# A nanobody against a bacterial DUF3368 protein

The surface this nanobody covers combines a hydrophobic strand, the loops around it and part of a neighbouring helix. It belongs to a bacterial DUF3368 domain-containing protein. Every structure and every effect on binding described here is a computed prediction, with no measurement behind it.

Target sequence: MIVISNTGPLVALAKLDRMDLLNQLVPDGVFIPHIIQRELWAKSSFESAALEAALDGFIQVRSKPETVPVAVELATMYLDEGEKQVVRLAASLDEPLFVLLDDNAGRKAAQKLDLAITGTAGLLVSAKKQGLIPAVIPLLEALRTHGYWLSDELVEHVRRLVKE

Starting nanobody: QVQLVESGGGLVQPGGSLRLSCVDSRSNISKYVLNWYRQAPGKERELVAALQLLGRANYADSVKGRFTISRDNAKNTVYLQMRDLKPEDTAVYYCNLIPDGFITPTPWGQGTQVTVSS

The predicted pose of the binder on its target:
């Protein structure tokens, strides 16, 4: 199963210094539209080296579709341009895929189009279940320290799910 | 415990058909992404089909046009209809369920053996 990713989850993994998790969890490939590539190149912080290495390595760019069905247009028309291109690219593919999105608006649009969705927390839960990390909650707390907004409800739900 | 039970495998000649079934007595399959995987001897497990909550289906290139994933919510059962079977389809077939919003699958069941040979 491949992944079509937005910017936020990639930056989150880079801030954790755990881009390796994405490569290990998604061996079939991680793809981004050109606008996401541009957003990632615009980052100019300590995580830039990890993002650059991934963009030179396992993350590949795919072109967004020129046109989309009306149902796809209507579901995506109010998204920001990054999320719009991510969801439209995913909807245009007939491969088994997940869309990697953390934002509610993008997730809702993907749900309307019956696209499989996961987020940063879902990736970390999967990493623990595969034995790639010993615990999820410390990584979620580290993301909060980096200014990532994670609701208490989400963190508590994950804590119960992984029994931490 | 979660119990995934795959069935419907067997020995079939090239070009033949089989329908695999998967049942989980504890899960409501209408709330899950449904998947079929296969594992040939000495190879890694690979995803062959996925079915989303509202009926969107996706297939690996190697099985497109030959395999069809479906669900029957009333029977709480996942199906894989396989047609035009080839020797390279020989594998143990597994289903799993992924909760909406995550990529964490249910634990693997025993699987069902599909053998395609003359």
């Amino acid at each position: 199963m491949i992944v079509i990713s937005n910017t936020g989850p990639l930056v989150a993994l880079a801030k954790l210094d755990r881009m390796d998790l994405l490569n290990q969890l998604v061996p079939d490939g991680v793809f981004i539209p050109h606008i996401i590539q541009r957003e990632l190149w615009a980052k100019s912080s300590f995580e830039s080296a990890a993002l650059e290495a991934a963009l030179d390595g396992f993350i590949q760019v795919r072109s967004k579709p020129e046109t989309v069905p009306v149902a796809v247009e209507l579901a995506t028309m109010y998204l920001d341009e990054g999320e719009k291109q991510v969801v439209r690219l995913a909807a245009s593919l007939d491969e088994p895929l997940f869309v990697l999105l953390d934002d509610n608006a993008g997730r809702k649009a993907a749900q309307k189009l019956d696209l499989a969705i996961t987020g940063t927390a879902g990736l970390l839960v999967s990493a623990k279940k595969q034995g790639l990390i010993p615990a999820v909650i410390p990584l979620l707390e580290a993301l909060r320290t980096h200014g990532y907004w994670l609701s208490d409800e989400l963190v508590e739900h994950v804590r119960r799910l992984v029994k931490e | 415990q979660v119990q995934l039970v795959e069935s419907g495998g067997g020995l079939v000649q090239p070009g033949g058909s089989l329908r695999l079934s998967c049942v989980d007595s504890r899960s409501n399959i209408s709330k899950y992404v449904l998947n079929w995987y296969r594992q040939a001897p000495g190879k890694e497990r690979e995803l062959v089909a996925a079915l989303q909550l509202l009926g969107r289906a996706n297939y690996a290139d190697s099985v497109k046009g030959r395999f069809t994933i479906s669900r029957d919510n009333a029977k709480n059962t996942v199906y894989l209809q396989m047609r035009d079977l080839k020797p390279e389809d020989t594998a143990v077939y597994y289903c799993n369920l992924i909760p909406d919003g995550f990529i964490t699958p249910t634990p693997w069941g025993q699987g069902t053996q599909v053998t395609v040979s003359s």

Residues are numbered sequentially along each chain, without an antibody numbering scheme. At the start, the binder's CDR2 lies along the target's loops around P96 and D114, while CDR3 reaches from the strand residue F98 to the helix carrying S126. Each round makes substitutions in the binder and is compared with the working design, the best one so far.

## CDR3 and the target's helix

The binder's P105 has no lasting contact with the target, so what does P105->L do? It is predicted to weaken binding. The variant cannot be placed reliably on the target, and one possibility is that proline's rigid ring helps shape CDR3.

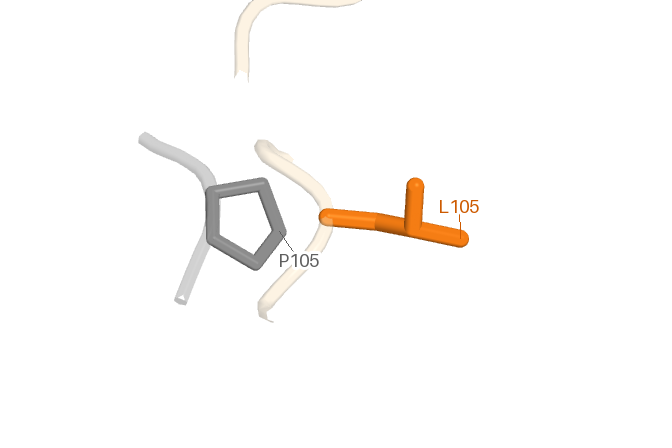
P105->L, with no target residue near enough to draw; close-ups show old side chains in gray, new ones in orange and target residues in blue. These views use one predicted model apiece and draw its polar contacts as dashes; the discussion ignores those that don't recur across predictions.

T104 hydrogen-bonds to the target's S126, while T106 makes no regular contact. How does T104->V/T106->G fare? The pair is predicted to be helpful and enters the working design. V104 rests against the target's S126 and Q130, and G106 stays clear. Nonpolar contact may compensate for the lost hydrogen bond, or glycine may ease the loop's fit, but their contributions cannot be separated.

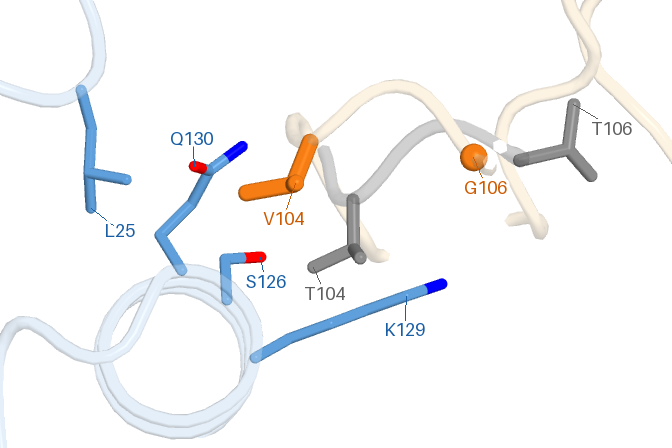
T104->V/T106->G near the target's S126, K129 and Q130, with the old binder overlaid on the new pose.

With P105 now grazing the target's Q130, what comes of P105->L? Predicted binding weakens greatly, and proline stays. Again there is no trustworthy pose, so contacts cannot explain the loss.

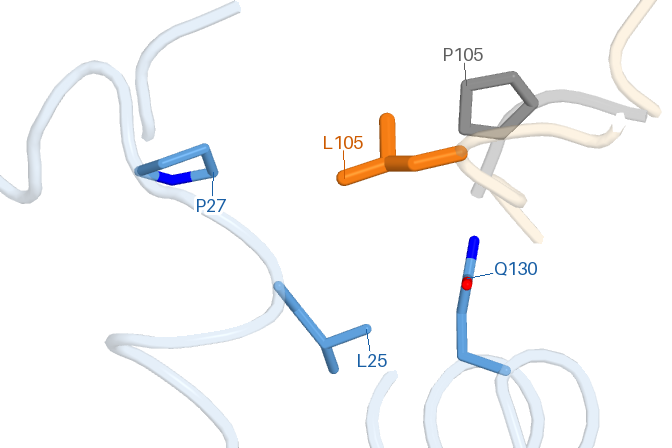
P105->L near the target's L25, P27 and Q130, with the variant overlaid on the earlier pose.

I103 nestles among the target's L25, F98, T118 and L123, and its backbone hydrogen-bonds to S126. Is there room for I103->Y? The substitution is predicted to be harmful. Its pose is uncertain, but a rigid ring with a polar tip may suit this largely hydrophobic pocket poorly.

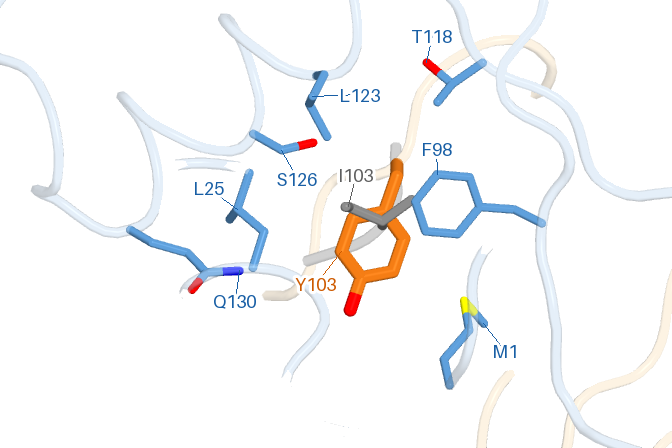
I103->Y amid the target's L25, F98, T118, L123 and S126.

What about I103->T, which puts a smaller branched residue in the same pocket? This too is predicted to weaken binding, and isoleucine stays. No dependable pose emerges, though threonine would plausibly fill less space and bring a hydroxyl among nonpolar groups.

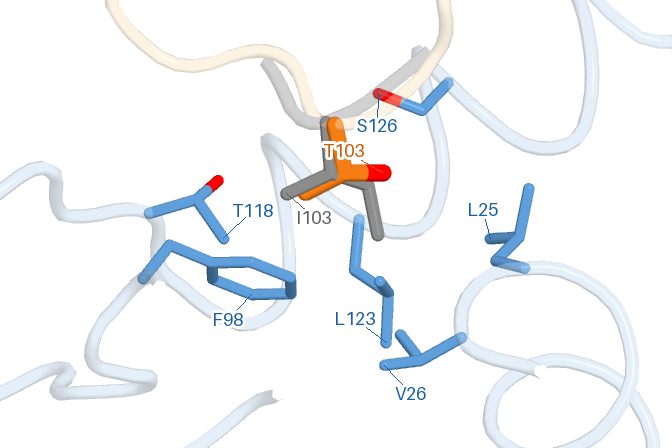
I103->T with the target's L25, F98, T118 and L123.

Next door, F102 lies against the target's G122, V125 and L161. What does the added hydroxyl of F102->Y bring? Binding is predicted to weaken, so the substitution is dropped. Y102 keeps V125 and L161 and reaches K129, but loses G122. The longer side chain may be unable to settle as close to the helix.

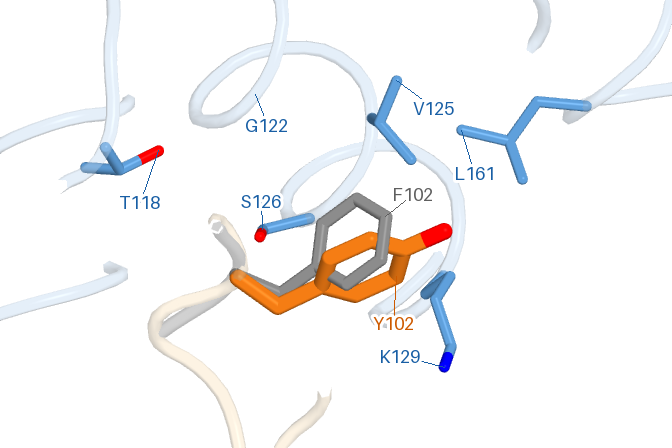
F102->Y beside the target's G122, V125, K129 and L161.

P99 has no persistent partner on the target. What happens when P99->E puts a negative charge there? It is predicted to strengthen binding and is kept. E99 forms a salt bridge with the target's K129, and the binder's V104 now touches that lysine too. Pairing the charges probably steadies this edge of the interface.

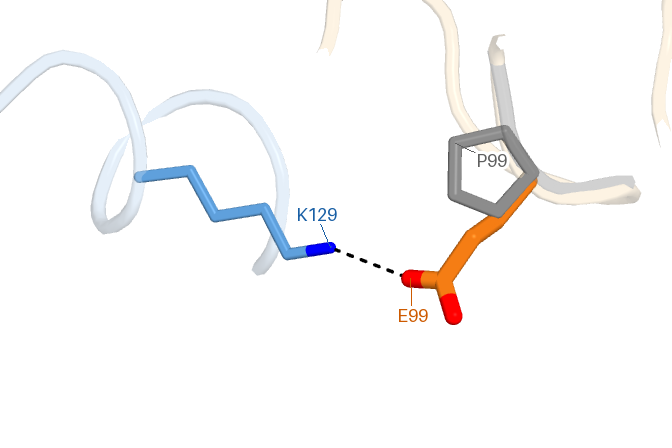
P99->E and the target's K129.

F102 still touches the target's G122, V125 and L161, so how does the smaller side chain of F102->L compare? The prediction is stronger binding, and leucine joins the working design. L102 holds on to G122 and V125 while exchanging L161 for K129. Tyrosine also reached K129, so the likelier advantage is a compact fit over the glycine.

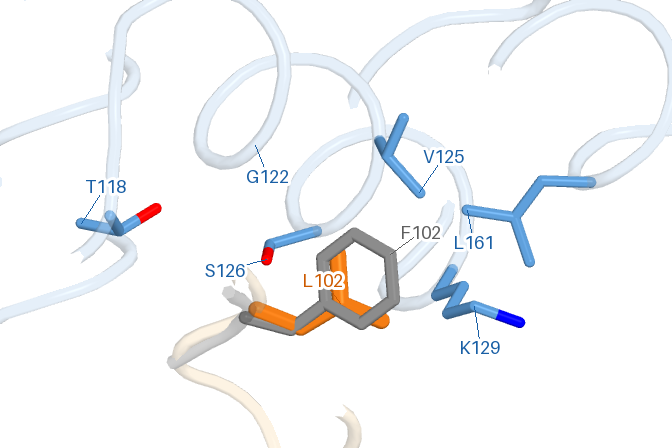
F102->L against the target's G122, V125, K129 and L161.

In this revised loop, P105 has no stable contact with the target. Does P105->L behave differently here? It is again predicted to be harmful and is set aside. This time L105 touches the target's Q130, and the binder's R56 gains a hydrogen bond to the backbone of the target's L93. These gains do not account for the outcome, which fits a role for proline in holding the loop's shape.

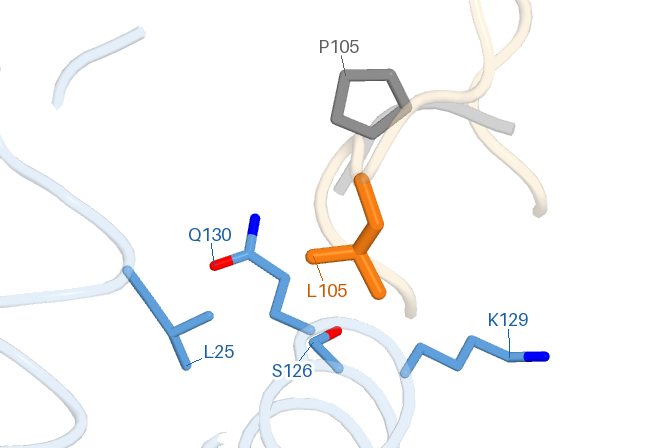
P105->L near the target's L25, S126, K129 and Q130.

## The central strand and the helix beside it

In CDR1, V33 only brushes the target's M1 and A116. What does the extra carbon of V33->L do? Predicted binding strengthens, and the substitution is carried forward. L33 sits against the target's F98 and A116, apparently spanning a gap that valine was too short to close.

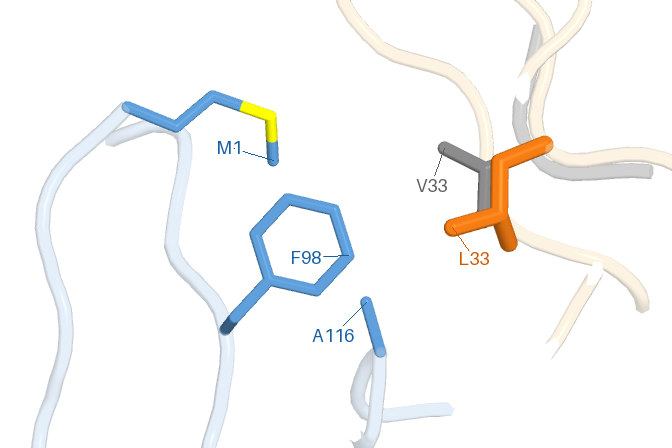
V33->L facing the target's M1, F98 and A116.

On the helix, the binder's L102 touches the target's G122, V125 and K129. What if L102->F restores the ring? The reversal is predicted to weaken binding, so leucine remains. F102 regains L161 and gives up K129, supporting the idea that a compact aliphatic group fits better here.

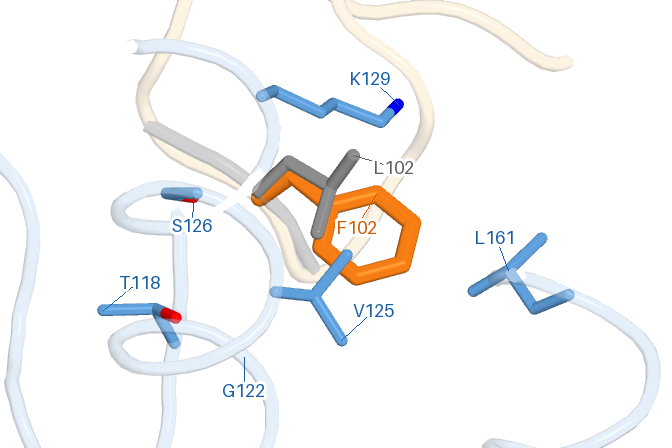
L102->F beside the target's G122, V125, K129 and L161.

## CDR2 and the surface around the target's P96

N58 lies along the target's E95 and P96. How does N58->F affect this loop contact? It is predicted to be harmless but no real help, and asparagine stays. F58 adds contact with the target's D94. However, the binder's A50 loses P96, its R56 loses L115, and its K64 loses a hydrogen bond to the D94 backbone. Gains and losses may simply cancel.

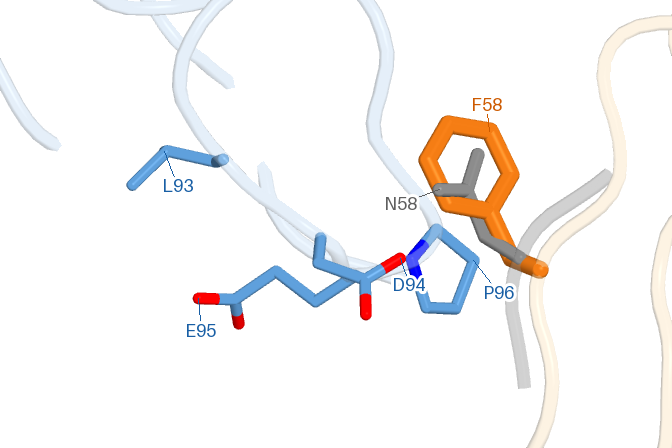
N58->F along the target's L93, D94, E95 and P96.

A50 touches only the target's P96. What follows from the much bulkier A50->F? It is predicted to be helpful and becomes part of the working design. F50 contacts the target's M1, P96, F98 and A116, so the ring probably fills a hydrophobic hollow that alanine left open.

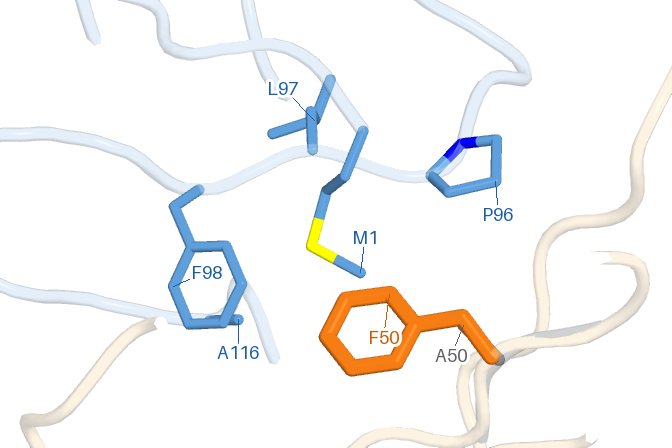
A50->F among the target's M1, P96, F98 and A116.

Y59 just skims the target's P96. Does removing its hydroxyl with Y59->F matter? Predicted binding is essentially unchanged, and tyrosine is retained. F59 only grazes the target's D94 and P96, which suggests that this position is peripheral.

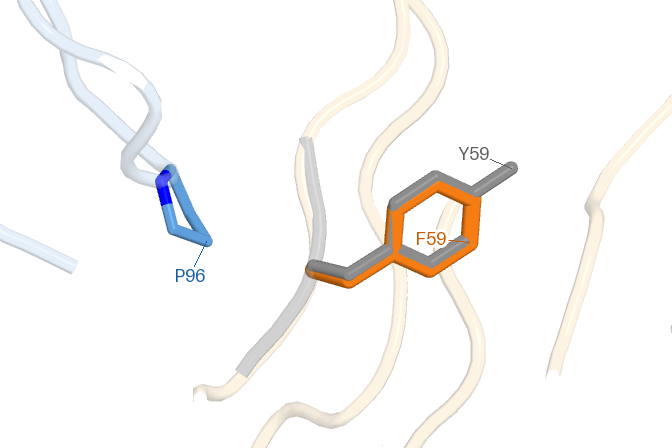
Y59->F near the target's P96.

How does F50->D fare where the ring touches the target's M1, P96, F98 and A116? It is predicted to be severely harmful and is discarded. D50 keeps M1 and P96 but loses F98 and A116. It likely reopens the hollow while burying a charge in nonpolar surroundings.

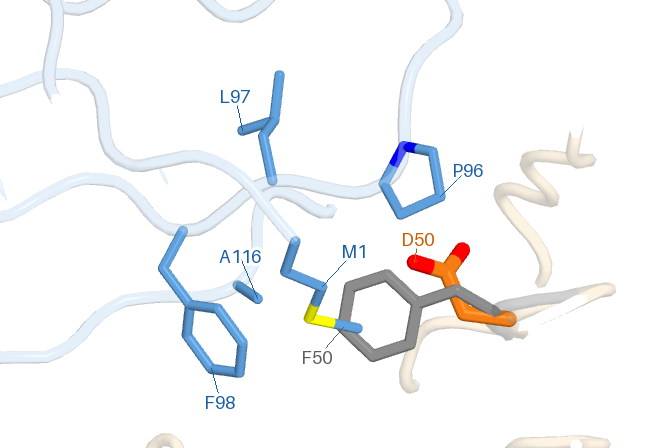
F50->D with the target's M1, P96, F98 and A116.

## The pocket beside the target's L123

I103 now rests on the target's F98 and L123, with its backbone bonded to S126. What does I103->Y do in this setting? Weaker binding is predicted once more, so it is not adopted. Y103 keeps F98 and the hydrogen bond, but leaves L123 for L25 and V26. The ring seems to point away from the spot that isoleucine fills.

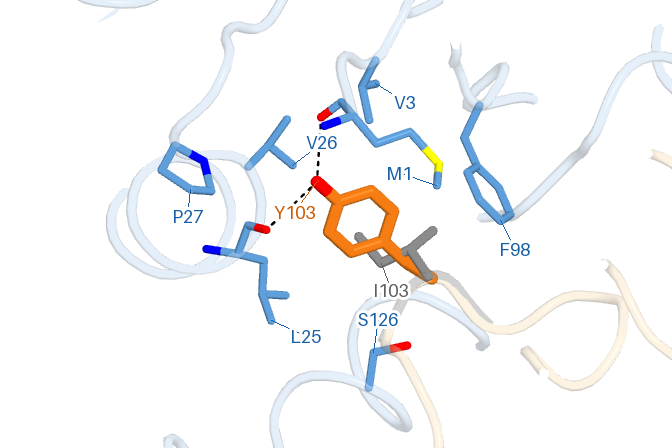
I103->Y among the target's L25, V26, F98 and S126.

Can the flexible chain of I103->M take over isoleucine's contacts with the target's F98, L123 and S126? The swap is predicted to be about neutral, and isoleucine stays. M103 preserves these contacts and adds T118, suggesting that the pocket accepts a nonpolar, nonaromatic side chain of similar size.

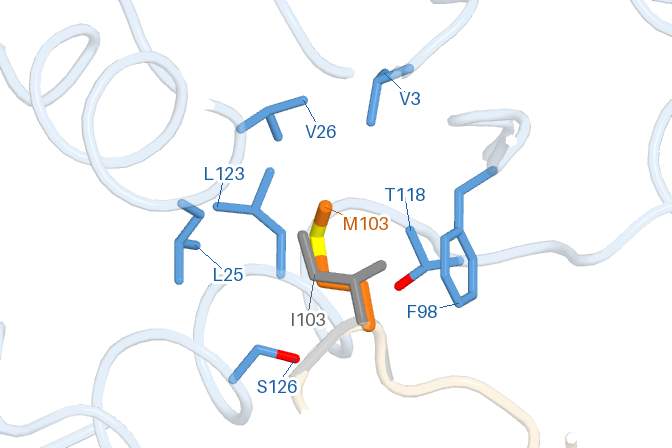
I103->M beside the target's F98, T118, L123 and S126.

## What this target wants

The best design carries V33->L/A50->F/P99->E/F102->L/T104->V/T106->G. It is predicted to bind far more strongly than the starting nanobody, and its interface is modelled with confidence.

Final nanobody: QVQLVESGGGLVQPGGSLRLSCVDSRSNISKYLLNWYRQAPGKERELVAFLQLLGRANYADSVKGRFTISRDNAKNTVYLQMRDLKPEDTAVYYCNLIEDGLIVPGPWGQGTQVTVSS

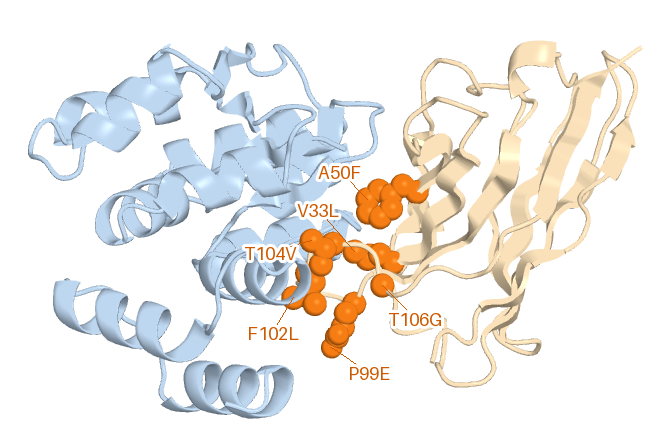
The final complex, with the target in pale blue, the binder in pale orange and side chains that differ from the start as orange spheres.

The predictions favor hydrophobic coverage of the target's M1, P96, F98 and A116. The binder supplies it with an aromatic ring at position 50 and leucine at 33, alongside L47 and I98. Toward the helix, they favor leucine at 102 over the target's G122 and V125, and isoleucine or methionine at 103 against F98 and L123. Valine at 104 is favored together with glycine at 106.

Polar contacts frame this core. Glutamate at binder position 99 is favored, probably through the target's K129, although that salt bridge is not a clear feature of the final model. The CDR2 backbone from L53 to R56 hydrogen-bonds to the target's D114, and the binder's K64 pairs with D94, but no round tests these residues directly.

The predictions argue against aspartate at binder position 50, aromatic rings at 102, tyrosine or threonine at 103, and leucine in place of P105. Phenylalanine at 58 or 59 offers no computed gain. Added bulk is favored where it appears to fill a nonpolar gap, and extra contacts alone are no guarantee of better predicted binding.